Scientist: A tryptophan sits on a strand at the binding site of our target, the small ribosomal subunit protein bS6m from Pezizomycotina.

The target sequence is: MLYEMIGVVRPGRLSEVKEIARTAGKIVLDARGVVRGVTNWGTFLLPHPAKKLQSTHHYGHHFIMRFDASARAQHTLRKTMSLDPRLIRYSIVKMGTKFEEIKDIGGEAKFR

The starting minibinder is: NPEFEYILRALKDNLRRAGARFREFRRGRVRIFEFDREKPARFLAALLRLHLGGAFGPRVRVFRHRNVVYVRLRQ

Folding the sequences together gives this model.
């Protein structure tokens, strides 16, 4: 199954971003998954300040990992990521084979 | 909805500061973002799911096809 993880790491040390991303990738690879790519997007102001433990963060370093893994491996990844105090926020989304319902979208318009 | 607009504006500003180029359109209740390449579209879709999905839950729908992102907030 294809998954996409977006991680938001506390800012200040690029080494923390790299270490977290490597840990995430290693979990996938150790479970015989495939890492399709990791993209570093850099530090951005968060729309809302995010609290992690006793610290409030206004900025976060964003990275995205796309990967193929079993649901069990994805759960292991989720548990490990939840324990890292340097990771302010994250999301793992199953990309699936079906589009969300788009009937309520007025269709793709021709653009000029 | 002012919260939706605030979050969306913040994310757009972040993408523009990072050098992403995109056009924005509306079709009914759907916001459409067309990028010049797929990679920044993937990033916006992920940001929308993280931040708008966190704020609005299932009321927010995000869809991406190639370099185009669609987002809708249900009433």
């Amino acid at each position: 199954m294809l998954y996409e993880m977006i991680g938001v790491v506390r800012p200040g040390r690029l080494s923390e971003v790299k270490e977290i991303a490597r840990t995430a990738g290693k979990i996938v690879l150790d479970a015989r998954g495939v890492v399709r790519g990791v993209t570093n997007w850099g530090t951005f102001l968060l729309p809302h300040p995010a609290k992690k433990l006793q610290s409030t963060h206004h900025y976060g370093h964003h990275f995205i990992m796309r990967f193929d893994a079993s649901a069990r491996a994805q759960h292991t990844l989720r548990k490990t990521m939840s324990l890292d105090p340097r990771l302010i926020r994250y999301s793992i989304v199953k990309m699936g084979t079906k589009f969300e319902e788009i009937k309520d979208i007025g269709g793709e318009a021709k653009f000029r | 909805n002012p919260e939706f607009e605030y979050i969306l504006r913040a994310l757009k500003d972040n993408l523009r500061r990072a050098g992403a180029r995109f056009r924005e359109f509306r079709r009914g209740r759907v916001r459409i973002f067309e990028f010049d390449r797929e990679k920044p579209a993937r990033f916006l879709a992920a940001l929308l799911r993280l931040h708008l999905g966190g704020a609005f839950g299932p009321r927010v729908r995000v869809f991406r096809h190639r370099n185009v992102v669609y987002v809708r907030l249900r009433q």

How do they meet?

Colleague: That tryptophan is W41. The binder's second helix lies across it and other target strand residues, including I6, F44, H62 and I64. The first helix runs along the target's F44, L45 and the loop carrying P47 and H48. All structures and changes in binding here are computed predictions, with no measurement to confirm them.

Scientist: What does F25Y do in the binder's first strand?

Colleague: F25 has no lasting contact with the target, and the variant ranks about the same, so we keep the starting design. Tyrosine finds no steady partner either, which probably explains why its hydroxyl matters little.

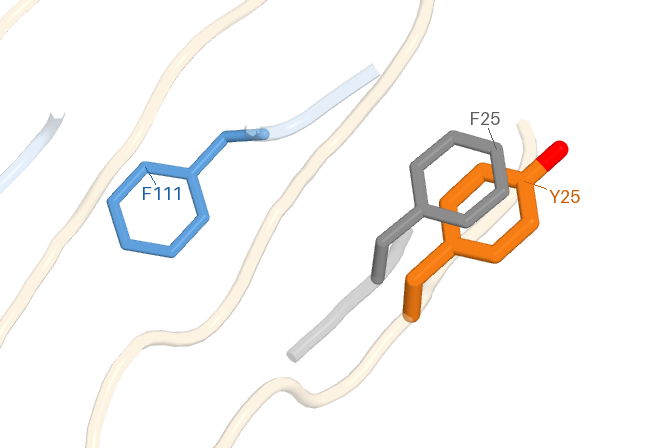
F25Y is shown with target F111, with the old side chain gray, the new one orange and target residues blue. The close-ups each come from a single predicted structure, whose polar contacts are dashed; the text follows the consensus of the predictions, so the two can differ.

Scientist: H51, in the binder's second helix, rests against target P47. What about H51Y?

Colleague: It ranks better and becomes the best design so far. Y51 keeps the P47 contact, adds packing against target R89 and hydrogen-bonds to target H62. The longer side chain seems to span the space between loop and strands more fully.

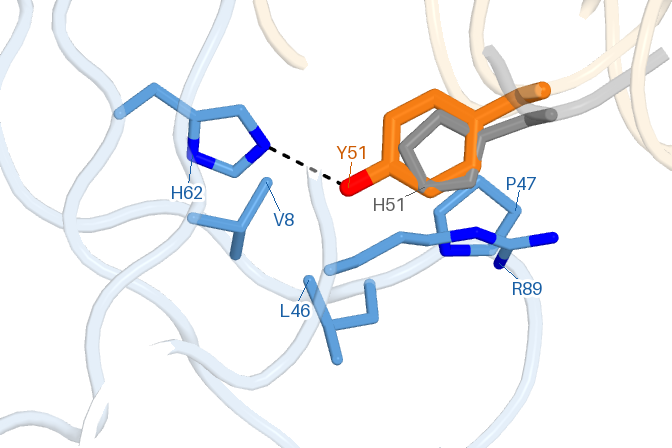
H51Y appears among target V8, L46, P47, H62 and R89.

Scientist: On the same helix, R49 forms a salt bridge with target E4 and touches V93. How does R49D fare?

Colleague: Far worse. Aspartate still touches V93, but the salt bridge is gone. Putting a short, negative side chain near E4 probably replaces attraction with repulsion.

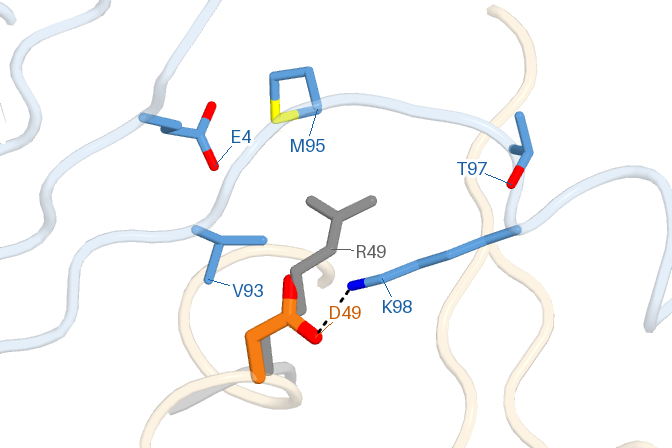
R49D is shown with target E4, V93 and M95.

Scientist: Binder E3, in the first helix, hydrogen-bonds to target H48. What happens with E3T?

Colleague: That ranks worse. Threonine makes no steady target contact, presumably being too short to reach H48. Binder R61 also loses its salt bridge to target E101, and binder F63 leaves target F99, so the cost may not be entirely local.

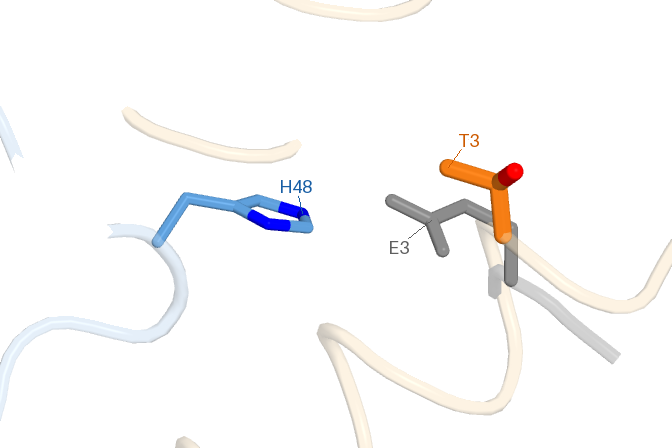
E3T is drawn with target H48.

Scientist: And A46R, where the binder's second helix meets target I64?

Colleague: The variant ranks worse. Arginine reaches target W41 and I105 and forms a salt bridge with E4, but the binder shifts, its R49 loses E4, and its L50 loses target I6. There appears to be too little room to fit a large side chain without displacing existing contacts.

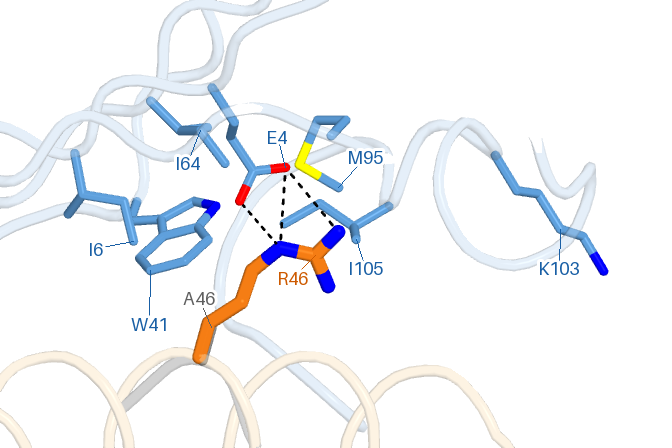
A46R is shown with target E4, W41, I64 and I105, with the old binder overlaid on the new pose.

Scientist: R42 on that helix lies against target R66, another positive residue. What comes of R42Q?

Colleague: The ranking is essentially unchanged, so R42 stays. Glutamine still touches R66 and removes the close pairing of like charges, but the pose shifts and contacts with target E101 and F99 disappear. Those effects may offset each other.

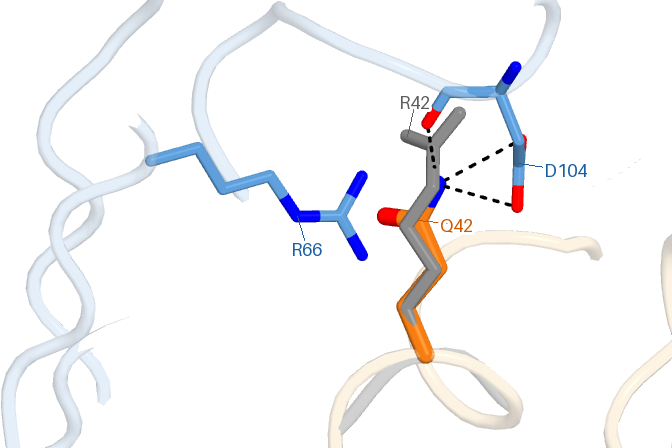
R42Q appears with target R66 and D104, with the old binder overlaid on the new pose.

Scientist: Back at binder A46, against target I64, what does A46W do?

Colleague: It ranks far worse. Tryptophan hydrogen-bonds to target E4 and contacts I64 and I105, yet the binder moves and again loses the salt bridge from its R49. Both large replacements suggest that alanine lets this helix sit close to the target.

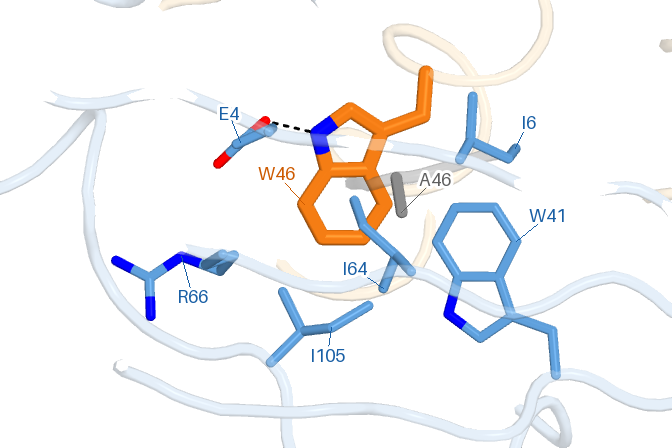
A46W is shown among target E4, I6, W41, I64 and I105.

Scientist: F43, in the binder's second helix, nestles among target W41, F44, H62 and I64. How about F43Y?

Colleague: This variant ranks far worse. In a shifted pose, tyrosine hydrogen-bonds to W41 and packs against it and target F111, leaving F44, H62 and I64. The original, largely nonpolar pocket probably accommodates a hydroxyl poorly.

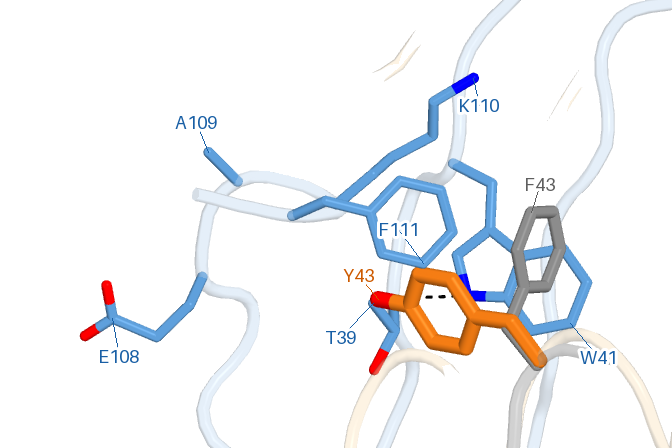
F43Y is drawn with target T39, W41 and F111, with the old binder overlaid on the new pose.

Scientist: R61, on the binder's third strand, makes a salt bridge with target E101. What about R61K?

Colleague: It ranks about level and is not kept. Lysine only grazes E101, which suggests that this salt bridge contributes little.

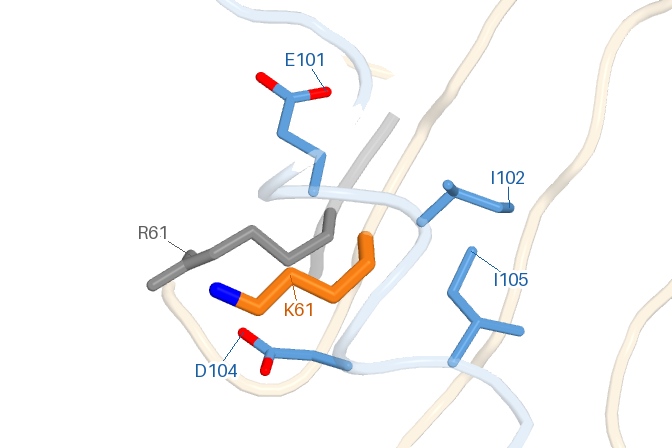
R61K appears with target E101, I102, D104 and I105.

Scientist: Binder Y51 contacts target P47 and R89 and hydrogen-bonds to H62. Where does Y51L land?

Colleague: It ranks far worse than the best design so far. Leucine retains only P47, and new packing elsewhere does not compensate. It may be too short to fill the space, despite being hydrophobic.

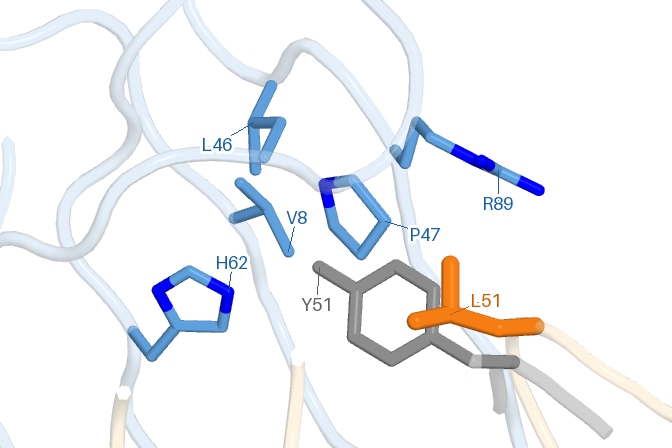
Y51L is shown among target V8, L46, P47, H62 and R89.

Scientist: R72, on the binder's fourth strand, just brushes target E101, I102, D104 and I105. What does R72F change?

Colleague: The ranking stays about the same, and arginine is retained. Phenylalanine settles against I105, a reasonable nonpolar pairing, but apparently offers no net benefit.

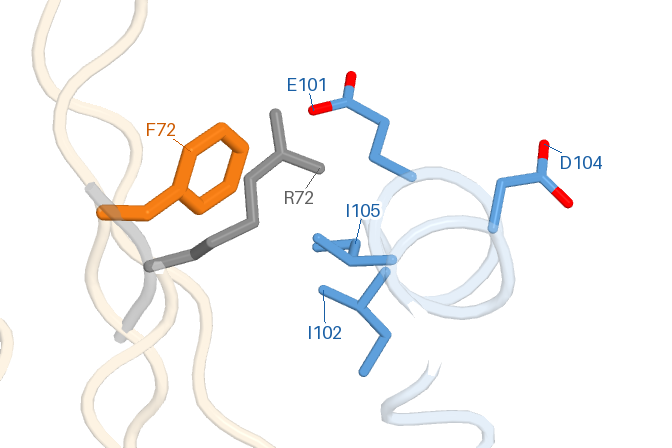
R72F is drawn with target E101, I102, D104 and I105.

Scientist: What about Y51I, replacing the binder tyrosine that touches target P47, R89 and H62?

Colleague: That ranks far worse. Isoleucine scarcely reaches P47 and R89, and its side chain cannot hydrogen-bond to H62. As with leucine, a short, branched shape seems a poor fit.

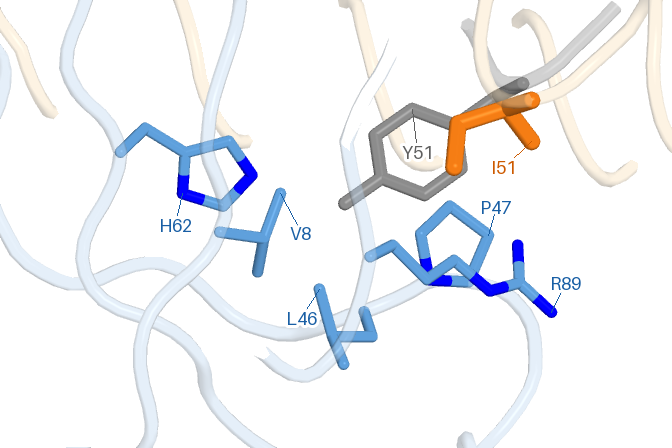
Y51I appears among target V8, L46, P47, H62 and R89.

Scientist: Next door, binder L50 lies against target I6, R89, Y90 and S91. How does L50V do?

Colleague: Worse. Valine keeps I6, R89 and S91 and gains a backbone hydrogen bond with R89, but loses Y90. It probably fills this patch less completely, and valine is generally less suited to helices than leucine.

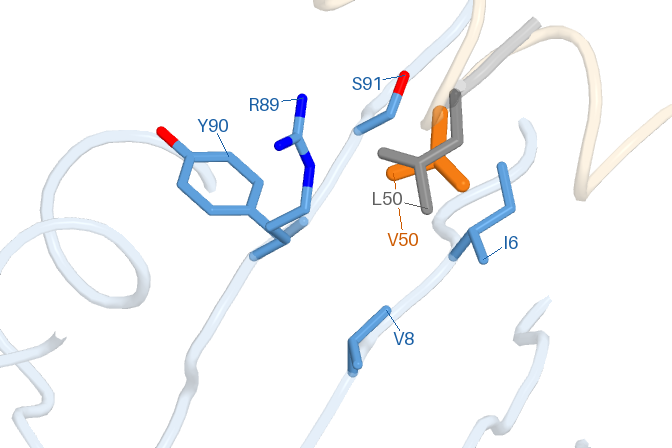
L50V is shown with target I6, V8, R89, Y90 and S91.

Scientist: And F43N, at the binder ring surrounded by target W41, F44, H62 and I64?

Colleague: The mutation ranks far worse. Asparagine holds on to W41 alone. A small, polar side chain likely cannot replace the ring's broad nonpolar surface.

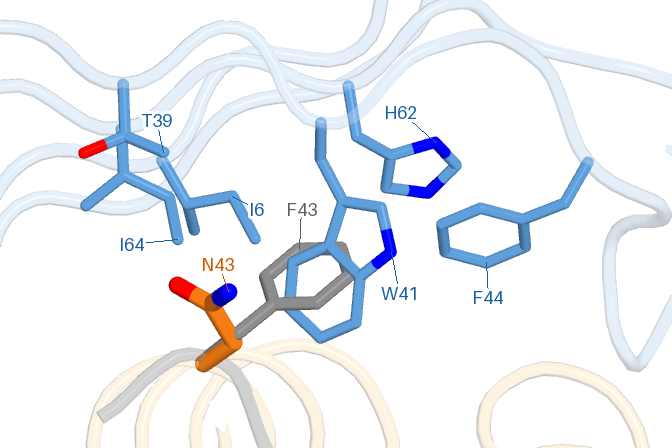
F43N is drawn among target W41, F44, H62 and I64.

Scientist: A10, in the binder's first helix, touches target P47. What happens with A10V?

Colleague: It ranks better, so the best design so far now carries H51Y+A10V. Valine still contacts P47, and binder Y6 now packs there too, while other contacts come and go. A little more nonpolar bulk may cover the proline more snugly.

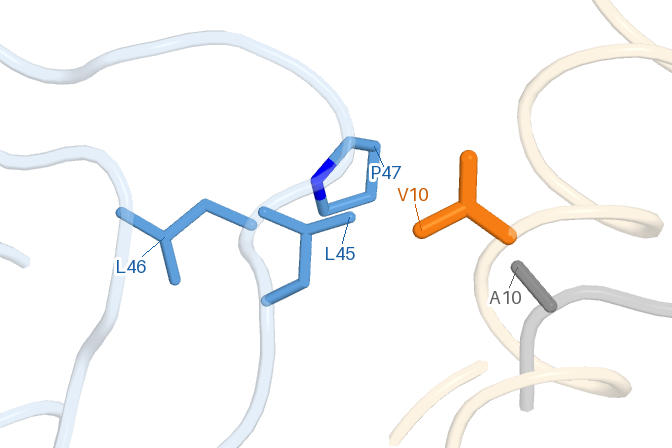
A10V appears with target L45, L46 and P47.

Scientist: In that design, binder Y51 still meets target P47, R89 and H62. What does Y51M do?

Colleague: It ranks about the same, and tyrosine stays. Methionine packs only against P47, so the hydrogen bond to H62 appears dispensable. Leucine has that same contact and ranks far worse, so contacts alone don't explain this. Methionine's longer, flexible chain may fit better, though this variant also has V10.

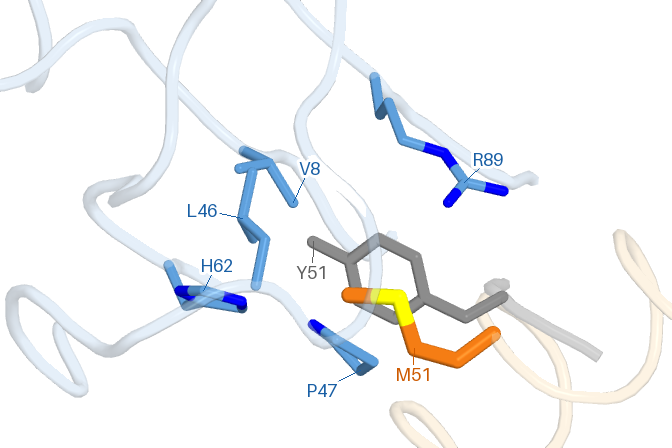
Y51M is shown among target V8, L46, P47, H62 and R89.

Scientist: P40, early in the binder's second helix, makes only glancing contact with target W41. What about P40H?

Colleague: That ranks better and joins the best design so far. Histidine packs against W41, and binder A18 now reaches it too, although binder F43 loses target I64. Better coverage of the tryptophan is a plausible reason, and removing proline may also let the helix adjust.

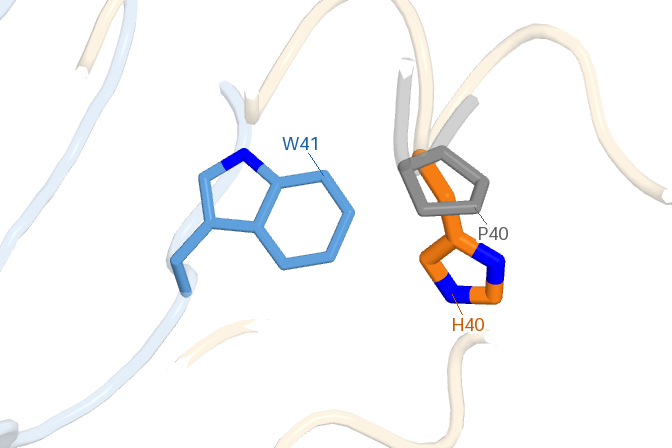
P40H is drawn with target W41.

Scientist: Binder R72 now has no persistent target contact. How does R72S compare?

Colleague: The two rank about equally, so the mutation is not carried forward. Serine has no steady partner either, suggesting that this position matters little to the interface.

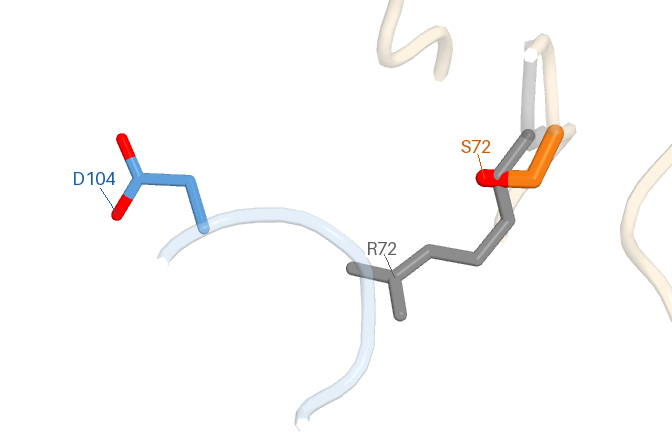
R72S appears with target D104.

Scientist: With H40 in place, binder F43 touches target W41, F44 and H62. What does F43Y do here?

Colleague: Once more it ranks far worse. Tyrosine contacts target T39, W41 and I64 but gives up F44 and H62, while binder A18 and K39 lose W41. The same outcome in both backgrounds suggests that the hydroxyl keeps the ring from sitting where phenylalanine does.

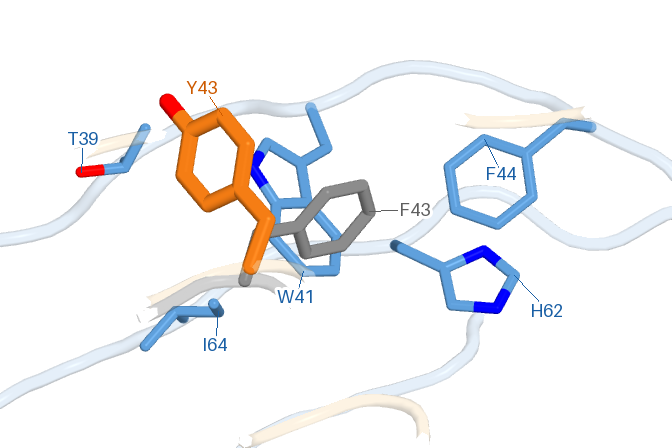
F43Y is shown among target T39, W41, F44, H62 and I64.

Scientist: Which design ranks best overall?

Colleague: The one with A10V+P40H+H51Y. It ranks far better than the start, and its interface is predicted with confidence.

Its sequence is: NPEFEYILRVLKDNLRRAGARFREFRRGRVRIFEFDREKHARFLAALLRLYLGGAFGPRVRVFRHRNVVYVRLRQ

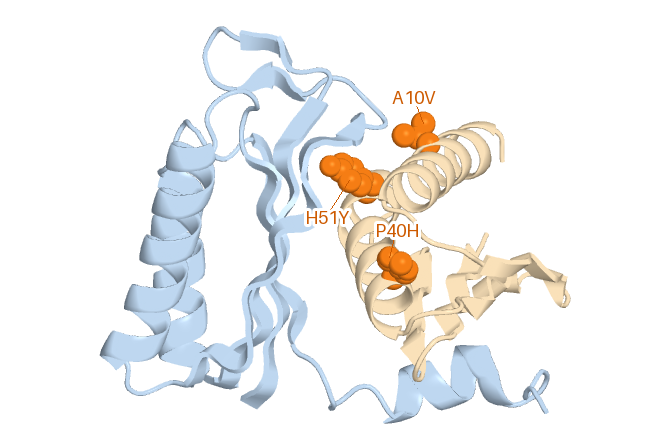
The final complex has the target in pale blue and the binder in pale orange, with side chains that differ from the start as orange spheres.

Scientist: So what does this target want from a binder?

Colleague: The predictions favor an interface carried by the two helices. On the binder's second helix, they favor phenylalanine at 43 against target W41, F44 and H62, with histidine at 40 also covering W41. Position 46 does best as a small alanine, 49 as an arginine paired with target E4, and 50 as a leucine over target I6 and Y90. Position 51 suits a side chain with reach, tyrosine or methionine, beside target P47.

On the first helix, they favor valine at 10 against target P47 and glutamate at 3 near target H48. Binder positions 25, 42, 61 and 72 tolerate the replacements tried.

For predicted binding, avoid a hydroxyl on the ring or a small polar residue at 43, bulk at 46, negative charge at 49, and shorter, branched side chains at 3, 50 and 51. A new hydrogen bond or salt bridge appears to be a poor trade when it displaces the second helix's existing contacts.